# Designing a minibinder against a nicotinamidase-like amidase

The target was a nicotinamidase-like amidase from Alphaproteobacteria.

Target sequence: MTLGLDPQATALLLIDPQNWTLGMPIQPHPRHELVQRAAALIEALRSAGGTVILTRAAFSGGYADMLRTPVDVELRVPEGGIPAASLAFDDEIETAGYDVAITKRQWSAFYGTELDLQLRRRNIATVLIGGVMTNFGVESTARDAWQHNYSTIVVEDLCSSLADDMHRFSVEKILPRVARVRSLNNVLTNLPIA

Starting binder, 86 residues: MKKKKEKLTKEEAKKLFDETNALFEKAFEKVRKKDGDIPIDEFQDLLNVMIKYKGYMYEMEKNGSLNGKEISELYALIDKAKKFLE

Predicted structure:
Amino acid sequence: MTLGLDPQATALLLIDPQNWTLGMPIQPHPRHELVQRAAALIEALRSAGGTVILTRAAFSGGYADMLRTPVDVELRVPEGGIPAASLAFDDEIETAGYDVAITKRQWSAFYGTELDLQLRRRNIATVLIGGVMTNFGVESTARDAWQHNYSTIVVEDLCSSLADDMHRFSVEKILPRVARVRSLNNVLTNLPIA
Amino acid sequence: MKKKKEKLTKEEAKKLFDETNALFEKAFEKVRKKDGDIPIDEFQDLLNVMIKYKGYMYEMEKNGSLNGKEISELYALIDKAKKFLE
């Protein structure tokens, strides 16, 4: 069955396509494949009149806005801050283009950001989600998109995580409950040509 | 005894980064092989060393130079990464 995409009411949410996140030892899809696939989807969607939104994970100086409540596995961050060159978007993604850039400080791209405002003001009904990491920022964002009543599609071969089983559990066991999980090729064949 | 480098040429930097990237690949392979589970604290510590190191790599690639303090810090980060292989 087709996805029933209306490109002008569709946005791509590409989660944290930054040098530092994509530069991690991600699995199963390596950085260059993710970037190549993302650029192809960005081009196809924007050509069809759709919206592209990038998120960046970043903190204020001294990590003042990082979550610090007690947890069993604390996030460890680089002493002295994340270098500015590491926070930048991947050069090929930057060149492919986007309409909105969102800075987030937690996993979900909706939490404490203008994402929902941007989607509503642009009359978006369907969100395509990809990026890193599958079971953290991607999954959290997909869960929130679903709770906000967006039609949600996770493009699974645009996602990677820090381990293969972290990715696979998310795409096989969690994401199907809040989204349609599809391949890039399936999404591309459901976008109208120019 | 041995003087730290005050400058890196483009050729020296490329060689250093290629060697160091390979070093991190081996270090992450070693960290992941511990009983099939990822030891989260050690994994995050190695990630943070790599993030800082790659910050200097990206800066050098973009700007064509690093100052002496940055070069000193770069070599310190490389030494930290080597300890994960020990």
């Amino acid at each position: 069955m087709t996805l029933g995409l209306d490109p002008q009411a569709t946005a791509l949410l590409l989660i944290d396509p930054q040098n530092w996140t994509l530069g991690m030892p991600i699995q199963p899809h390596p950085r260059h494949e993710l970037v190549q696939r993302a650029a192809a989807l960005i081009e196809a969607l924007r050509s069809a009149g759709g919206t592209v939104i990038l998120t960046r994970a970043a903190f204020s100086g001294g990590y003042a806005d990082m979550l610090r409540t007690p947890v069993d596995v604390e996030l460890r961050v680089p002493e002295g801050g994340i270098p500015a060159a590491s926070l930048a978007f991947d050069d090929e993604i930057e060149t492919a283009g986007y309409d909105v850039a969102i800075t987030k400080r937690q996993w979900s791209a909706f939490y404490g950001t203008e994402l929902d405002l941007q989607l509503r003001r642009r009359n978006i009904a369907t969100v395509l989600i990809g990026g890193v990491m599958t079971n953290f920022g991607v999954e959290s964002t997909a869960r929130d998109a679903w709770q906000h009543n967006y039609s949600t599609i996770v493009v699974e071969d645009l996602c990677s995580s820090l381990a293969d089983d972290m990715h696979r559990f998310s795409v096989e066991k969690i994401l199907p409950r809040v989204a349609r999980v599809r391949s890039l090729n399936n999404v591309l064949t459901n976008l109208p040509i120019a | 005894m041995k003087k730290k480098k005050e400058k890196l040429t483009k050729e020296e930097a490329k060689k250093l980064f290629d060697e160091t990237n390979a070093l991190f690949e081996k270090a992450f392979e070693k960290v992941r092989k511990k009983d099939g589970d990822i030891p989260i604290d050690e994994f995050q510590d190695l990630l943070n060393v790599m993030i800082k190191y790659k910050g200097y790599m990206y800066e050098m690639e973009k700007n064509g130079s690093l100052n002496g303090k940055e070069i000193s810090e770069l070599y310190a980060l490389i030494d930290k990464a080597k300890k994960f292989l020990e």

The site consisted largely of loops. One stretch of the target ran from Asn19 and Trp20 through Gly23, Met24 and Pro25 to Arg31. A second included Val73, Arg76, Val77 and Pro78 and continued to Ala85 and Ser86. Leu162, Ala163 and Met166 formed a small nonpolar patch.

The binder met this surface mainly through its second helix, from Ile40 to Tyr58, helped by Phe28 in its first helix and Arg32 in the connecting loop. Each variant was made from and compared with the best design so far, called the reference. All structures and effects on binding were computed rather than measured, so they may be mistaken.

1. Changing phenylalanine 28 to methionine, glutamine 44 to asparagine and asparagine 48 to glutamate greatly reduced predicted binding. Met28 still lay against target Pro25, but the shorter Asn44 lost its contacts with target Arg76, keeping only a hydrogen bond to the Glu74 backbone. Position 48 gave up hydrogen bonds to the target backbone at Arg76 and Val77, along with its contact with Pro78. A looser hold on that loop may explain the loss.

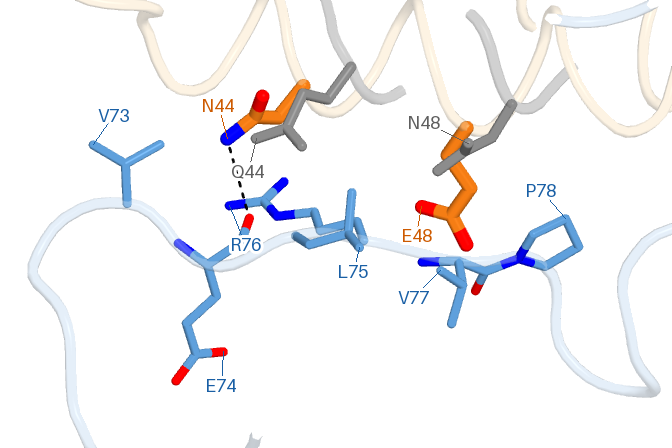
Asparagine 48 to glutamate and glutamine 44 to asparagine beside target Val73 to Pro78, with old side chains gray, new ones orange and target residues blue. Here and below, any dashes link polar atoms that lie close in one sampled model; the text counts only contacts that most of the models share.

2. Changing asparagine 48 to leucine improved predicted binding, and this variant became the reference. Leucine could not make asparagine's hydrogen bonds, but it rested against target Arg76, Val77 and Pro78, suggesting that well-fitted nonpolar contact was worth more here. Elsewhere, binder Asp41 gained a backbone hydrogen bond with Arg76, while binder Lys52 lost its contacts with target Glu79 and Pro83.

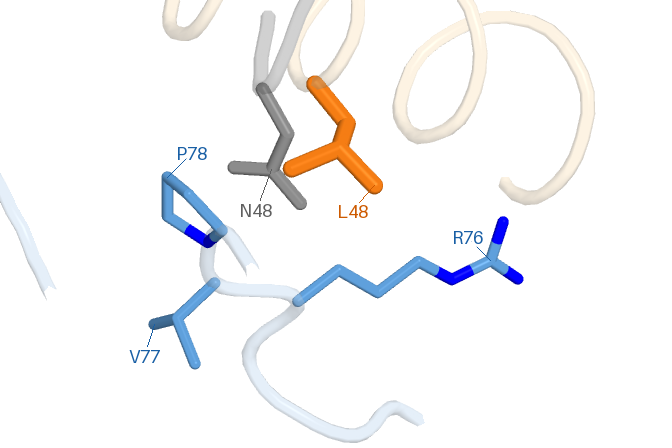
Asparagine 48 to leucine beside target Arg76, Val77 and Pro78.

3. With phenylalanine 43 to isoleucine, glutamine 44 to tyrosine and leucine 48 to tryptophan, predicted binding was sharply reduced. In the reference, Phe43 had touched target Leu162, and the other two had lain along the target's Arg76 loop. The variant could not be placed reliably, so its contacts were unknown. Two large rings may have crowded that loop.

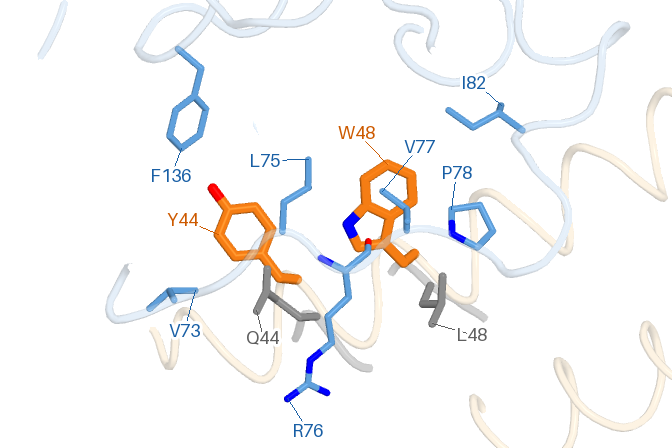
Leucine 48 to tryptophan and glutamine 44 to tyrosine, with target residues including Val73, Arg76 and Pro78.

4. Leucine 48 to aspartate, methionine 50 to alanine and lysine 54 to asparagine together reduced predicted binding by a wide margin. Asp48 formed a salt bridge with target Arg76, but binder Asp41 lost its own, and position 48 no longer covered target Val77 and Pro78. Ala50 fell short of target Met24 and Pro25, whereas Asn54 preserved the hydrogen bond to the Gly23 backbone. The new charge pair apparently could not repay the lost packing.

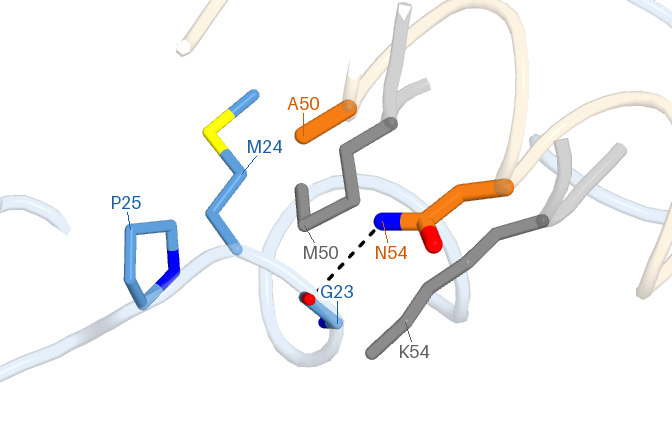
Lysine 54 to asparagine and methionine 50 to alanine beside target Gly23, Met24 and Pro25.

5. Changing leucine 48 to isoleucine reduced predicted binding. Both isomers touched target Arg76, Val77 and Pro78, so the contacts alone did not explain the difference. Isoleucine branches closer to the backbone, which may have suited the helix or the local fit less well.

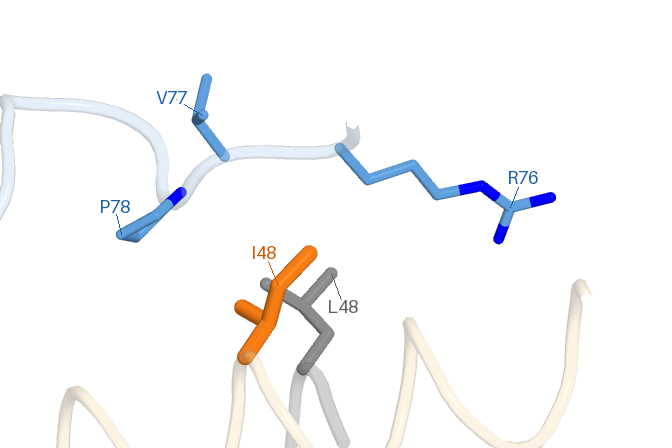
Leucine 48 to isoleucine next to target Arg76, Val77 and Pro78.

6. After a change of glutamine 44 to isoleucine, predicted binding was reduced. Either side chain leaned on target Arg76, leaving no lost contact to blame. A polar amide may have been a better neighbor for the loop's backbone than a branched hydrocarbon.

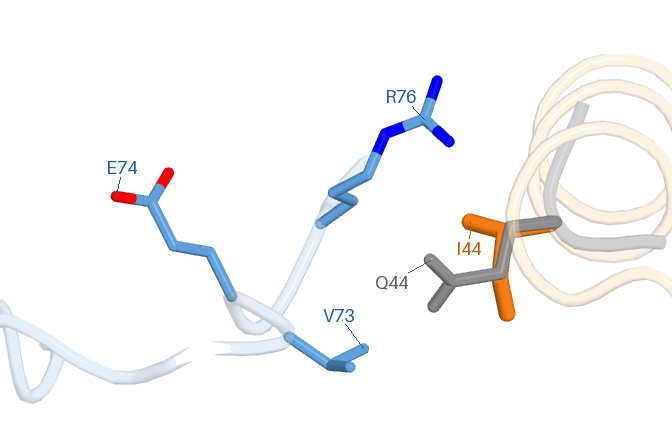
Glutamine 44 to isoleucine near target Val73, Glu74 and Arg76.

7. Glutamate 25 to aspartate, glutamate 42 to proline and methionine 50 to glutamine improved predicted binding, and all three were carried forward. Binder positions 25 and 42 had no stable target contact before or after, and Gln50 only grazed target Gly23, Met24 and Pro25, where methionine had packed against the latter two. Binder Phe43 gained contact with Pro25, but binder Asp41 lost its backbone hydrogen bond with target Arg76, and binder Asp37 approached the similarly charged target Asp165. These mixed shifts gave no clear explanation, though a proline near the start of the second helix might have adjusted its seating.

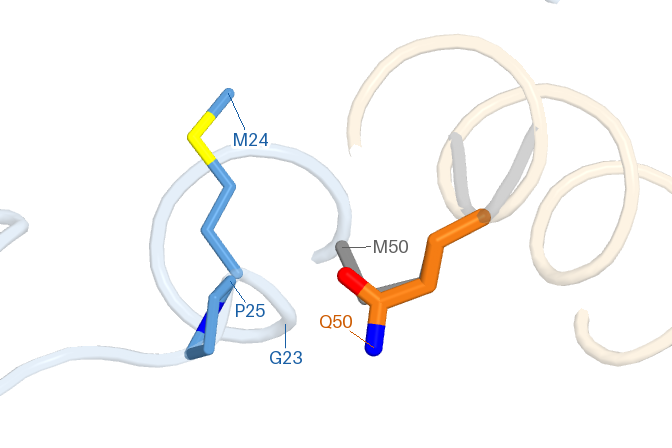
Methionine 50 to glutamine beside target Gly23, Met24 and Pro25.

8. The variant combining leucine 47 to tyrosine, lysine 52 to arginine and tyrosine 58 to arginine had greatly reduced predicted binding. Leu47 had touched target Met24, and Lys52 target Pro78. Tyr58 had nestled against target Asn19, Ala85 and Ser86 while hydrogen bonding to Arg31 and the Asn19 backbone. No dependable bound arrangement emerged for the variant. Replacing that ring with a positive charge near Arg31 was one possible cause.

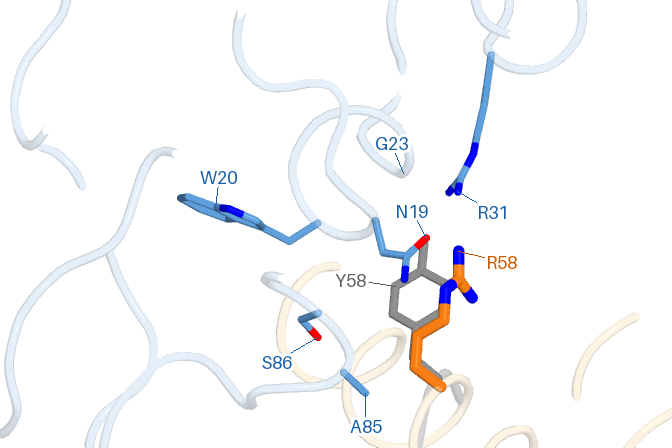
Tyrosine 58 to arginine, with the variant laid onto the reference's pose, near target Asn19, Arg31, Ala85 and Ser86.

9. Changing glutamine 44 to asparagine left predicted binding essentially unchanged, and the reference kept glutamine. The shorter amide still reached target Arg76. This suggested that the same change had not been the main problem in variant 1, although the surrounding binder differed there.

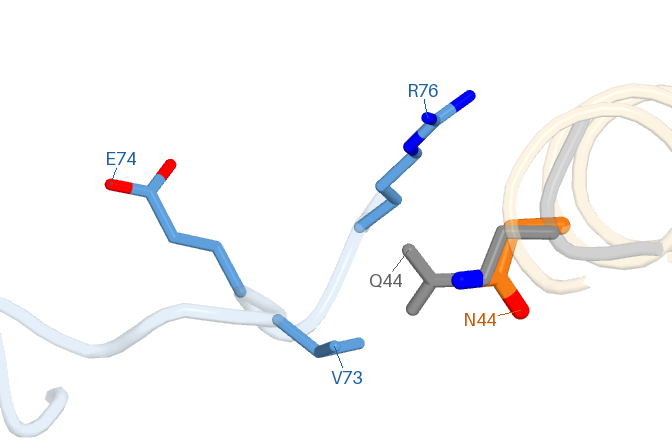
Glutamine 44 to asparagine near target Val73, Glu74 and Arg76.

10. With phenylalanine 43 to methionine, isoleucine 51 to methionine and lysine 52 to glutamate, predicted binding was much reduced. Met43 lost the ring's contacts with target Pro25 and Leu162. Met51 retained target Trp20 and Pro78 and added Ile82, while Glu52 stayed against Pro78. Binder Gln44 and Gln50 even gained hydrogen bonds to the target backbone. The missing ring, or a negative charge near target Glu79, may have outweighed those gains.

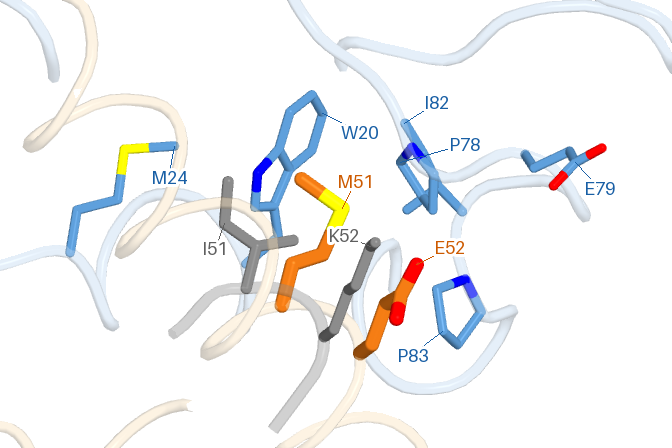
Isoleucine 51 to methionine and lysine 52 to glutamate, with target Trp20, Pro78, Glu79 and Ile82.

11. Changing glutamate 29 to lysine, isoleucine 38 to phenylalanine and aspartate 41 to glutamate improved predicted binding, giving a new reference. In the binder's connecting loop, Ile38 had only brushed target Ala163 and Met166, whereas Phe38 settled against both and against Leu162. Position 29 remained without a lasting contact, and position 41 still only skimmed target Arg76. Better coverage of the nonpolar patch was the likeliest explanation, though Phe38 was never tested alone.

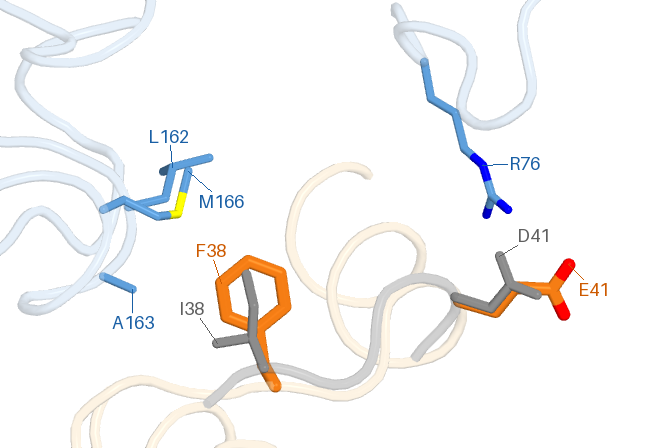
Isoleucine 38 to phenylalanine and aspartate 41 to glutamate, with target Arg76, Leu162, Ala163 and Met166.

12. Lysine 3 to asparagine, lysine 4 to glutamate and asparagine 21 to aspartate reduced predicted binding. These positions, in the binder's opening loop and first helix, had no persistent target contact in either design, so contacts did not explain the result. The changes made the binder more negative, which might have affected its fold or longer-range electrostatics.

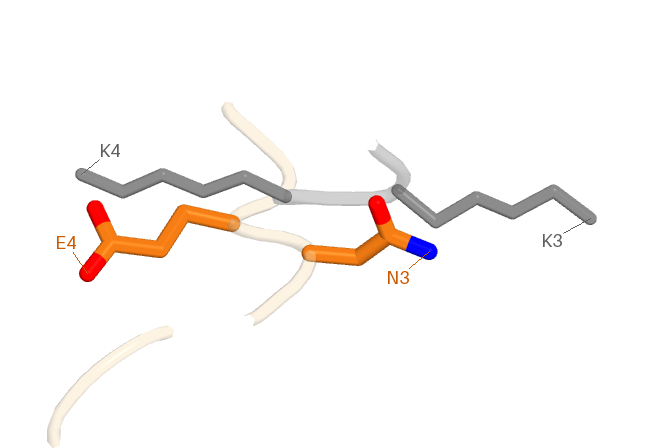
Lysine 3 to asparagine and lysine 4 to glutamate, with the reference binder laid onto the variant's pose and no target residue close enough to draw.

13. Combining arginine 32 to phenylalanine, glutamine 50 to histidine and tyrosine 58 to leucine strongly reduced predicted binding. Arg32 had linked the target backbone at Pro25 and Leu162 through hydrogen bonds, Tyr58 had bonded to target Asn19 and Arg31, and Gln50 had made only glancing contact. The variant's placement was uncertain, but neither a phenylalanine nor a leucine side chain could have supplied those bonds.

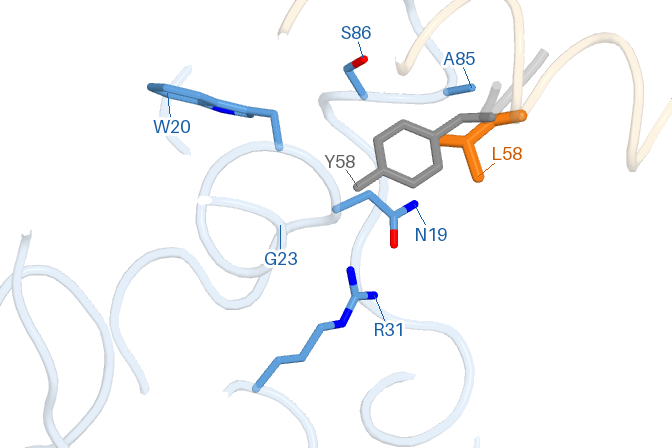
Tyrosine 58 to leucine near target Asn19, Arg31, Ala85 and Ser86.

14. For arginine 32 to histidine, leucine 48 to tryptophan and glutamine 50 to leucine, predicted binding was greatly reduced. No trustworthy model of the complex resulted. Histidine was probably too short to span target Pro25 and Leu162 as arginine had, and tryptophan may have been too bulky for leucine's place beside target Val77 and Pro78. Neither effect could be separated from the change at position 50.

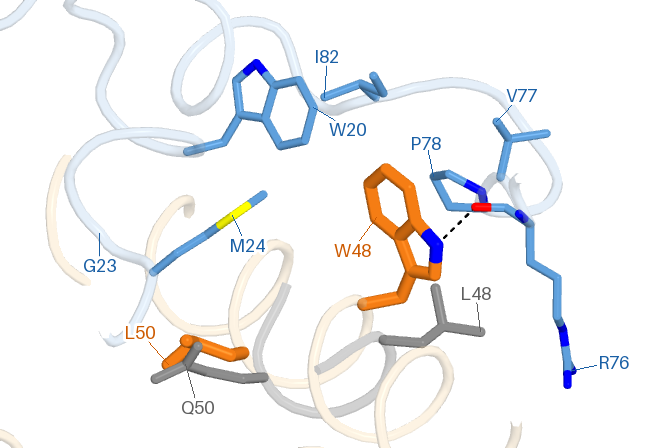
Leucine 48 to tryptophan and glutamine 50 to leucine, with target residues including Met24, Arg76, Val77 and Pro78.

15. A change of lysine 52 to tyrosine reduced predicted binding. Tyr52 kept the contact with target Pro78 and added a hydrogen bond to the Glu79 backbone, but binder Leu47 came away from target Pro25. The local gain may have cost a better fit elsewhere along the helix.

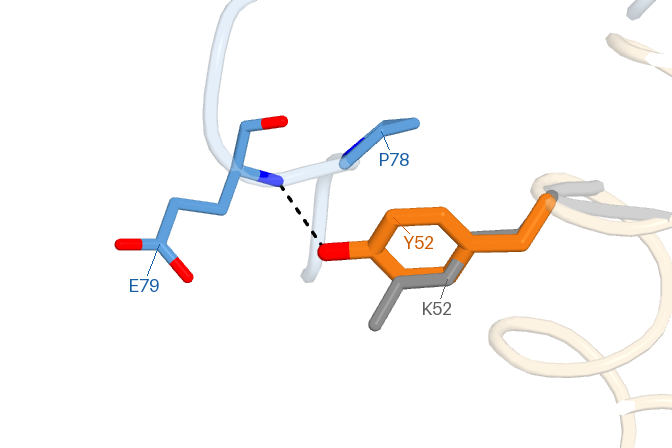
Lysine 52 to tyrosine beside target Pro78 and Glu79.

16. Phenylalanine 28 to tryptophan, arginine 32 to tyrosine and aspartate 45 to glutamine sharply reduced predicted binding. Both new rings touched target Pro25, but Tyr32 kept only the hydrogen bond to Leu162, and Gln45 lost the salt bridge with target Arg76. Binder Phe43 shifted from target Pro25 to Met24, binder Leu47 also left Pro25, and binder Lys54 lost its bond to target Gly23. New hydrogen bonds from binder Gln44 to the target backbone apparently did not compensate.

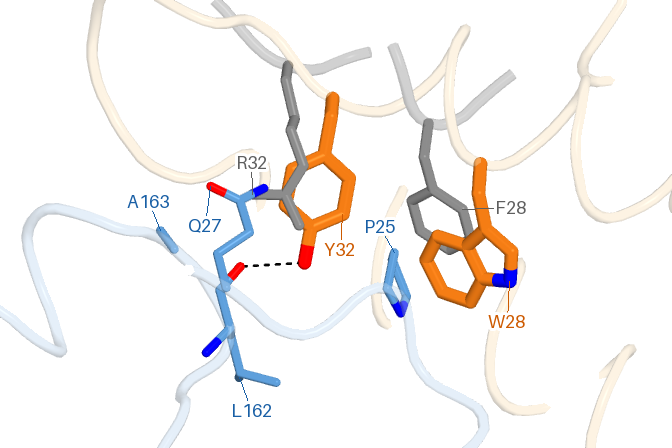
Arginine 32 to tyrosine and phenylalanine 28 to tryptophan near target Pro25, Gln27, Leu162 and Ala163.

The best design was variant 11, whose predicted binding was greatly improved over the start and whose interface was modelled with confidence. It carried Leu48 from variant 2, Asp25, Pro42 and Gln50 from variant 7, and its own Lys29, Phe38 and Glu41.

Final sequence: MKKKKEKLTKEEAKKLFDETNALFDKAFKKVRKKDGDFPIEPFQDLLLVQIKYKGYMYEMEKNGSLNGKEISELYALIDKAKKFLE

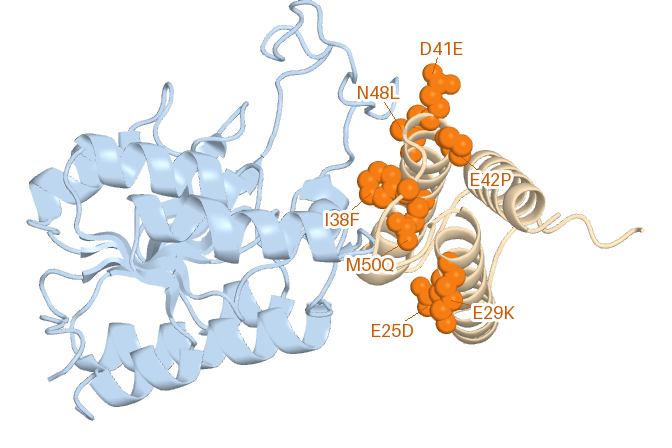
The whole final complex, with the target pale blue, the binder pale orange and side chains that differ from the start as orange spheres.

The predictions favored a binder that covered the target's nonpolar surfaces with side chains of the right shape. The clearest case was leucine at binder position 48, against target Arg76, Val77 and Pro78, where it outperformed asparagine and isoleucine in single changes. The best design also placed Phe38 on the target's Leu162 patch, Phe28, Phe43 and Leu47 around target Pro25, and Ile51 against target Trp20 and Pro78.

Around that packing, the predictions favored keeping the binder's polar anchors: Arg32 for the target backbone at Pro25 and Leu162, Asp45 for Arg76, Lys54 for Gly23, and Tyr58 for Asn19 and Arg31. These were changed only in combinations, so their individual worth remained an inference. Single changes supported either amide over isoleucine at binder position 44, and lysine over tyrosine at 52.

The choices to avoid, judging from combined changes, were an acidic residue or tryptophan at 48, loss of the ring at 43, replacement of Arg32 or Tyr58, and added negative charge toward the binder's amino terminus. Extra hydrogen bonds did not ensure improved predicted binding when existing packing was lost along the way.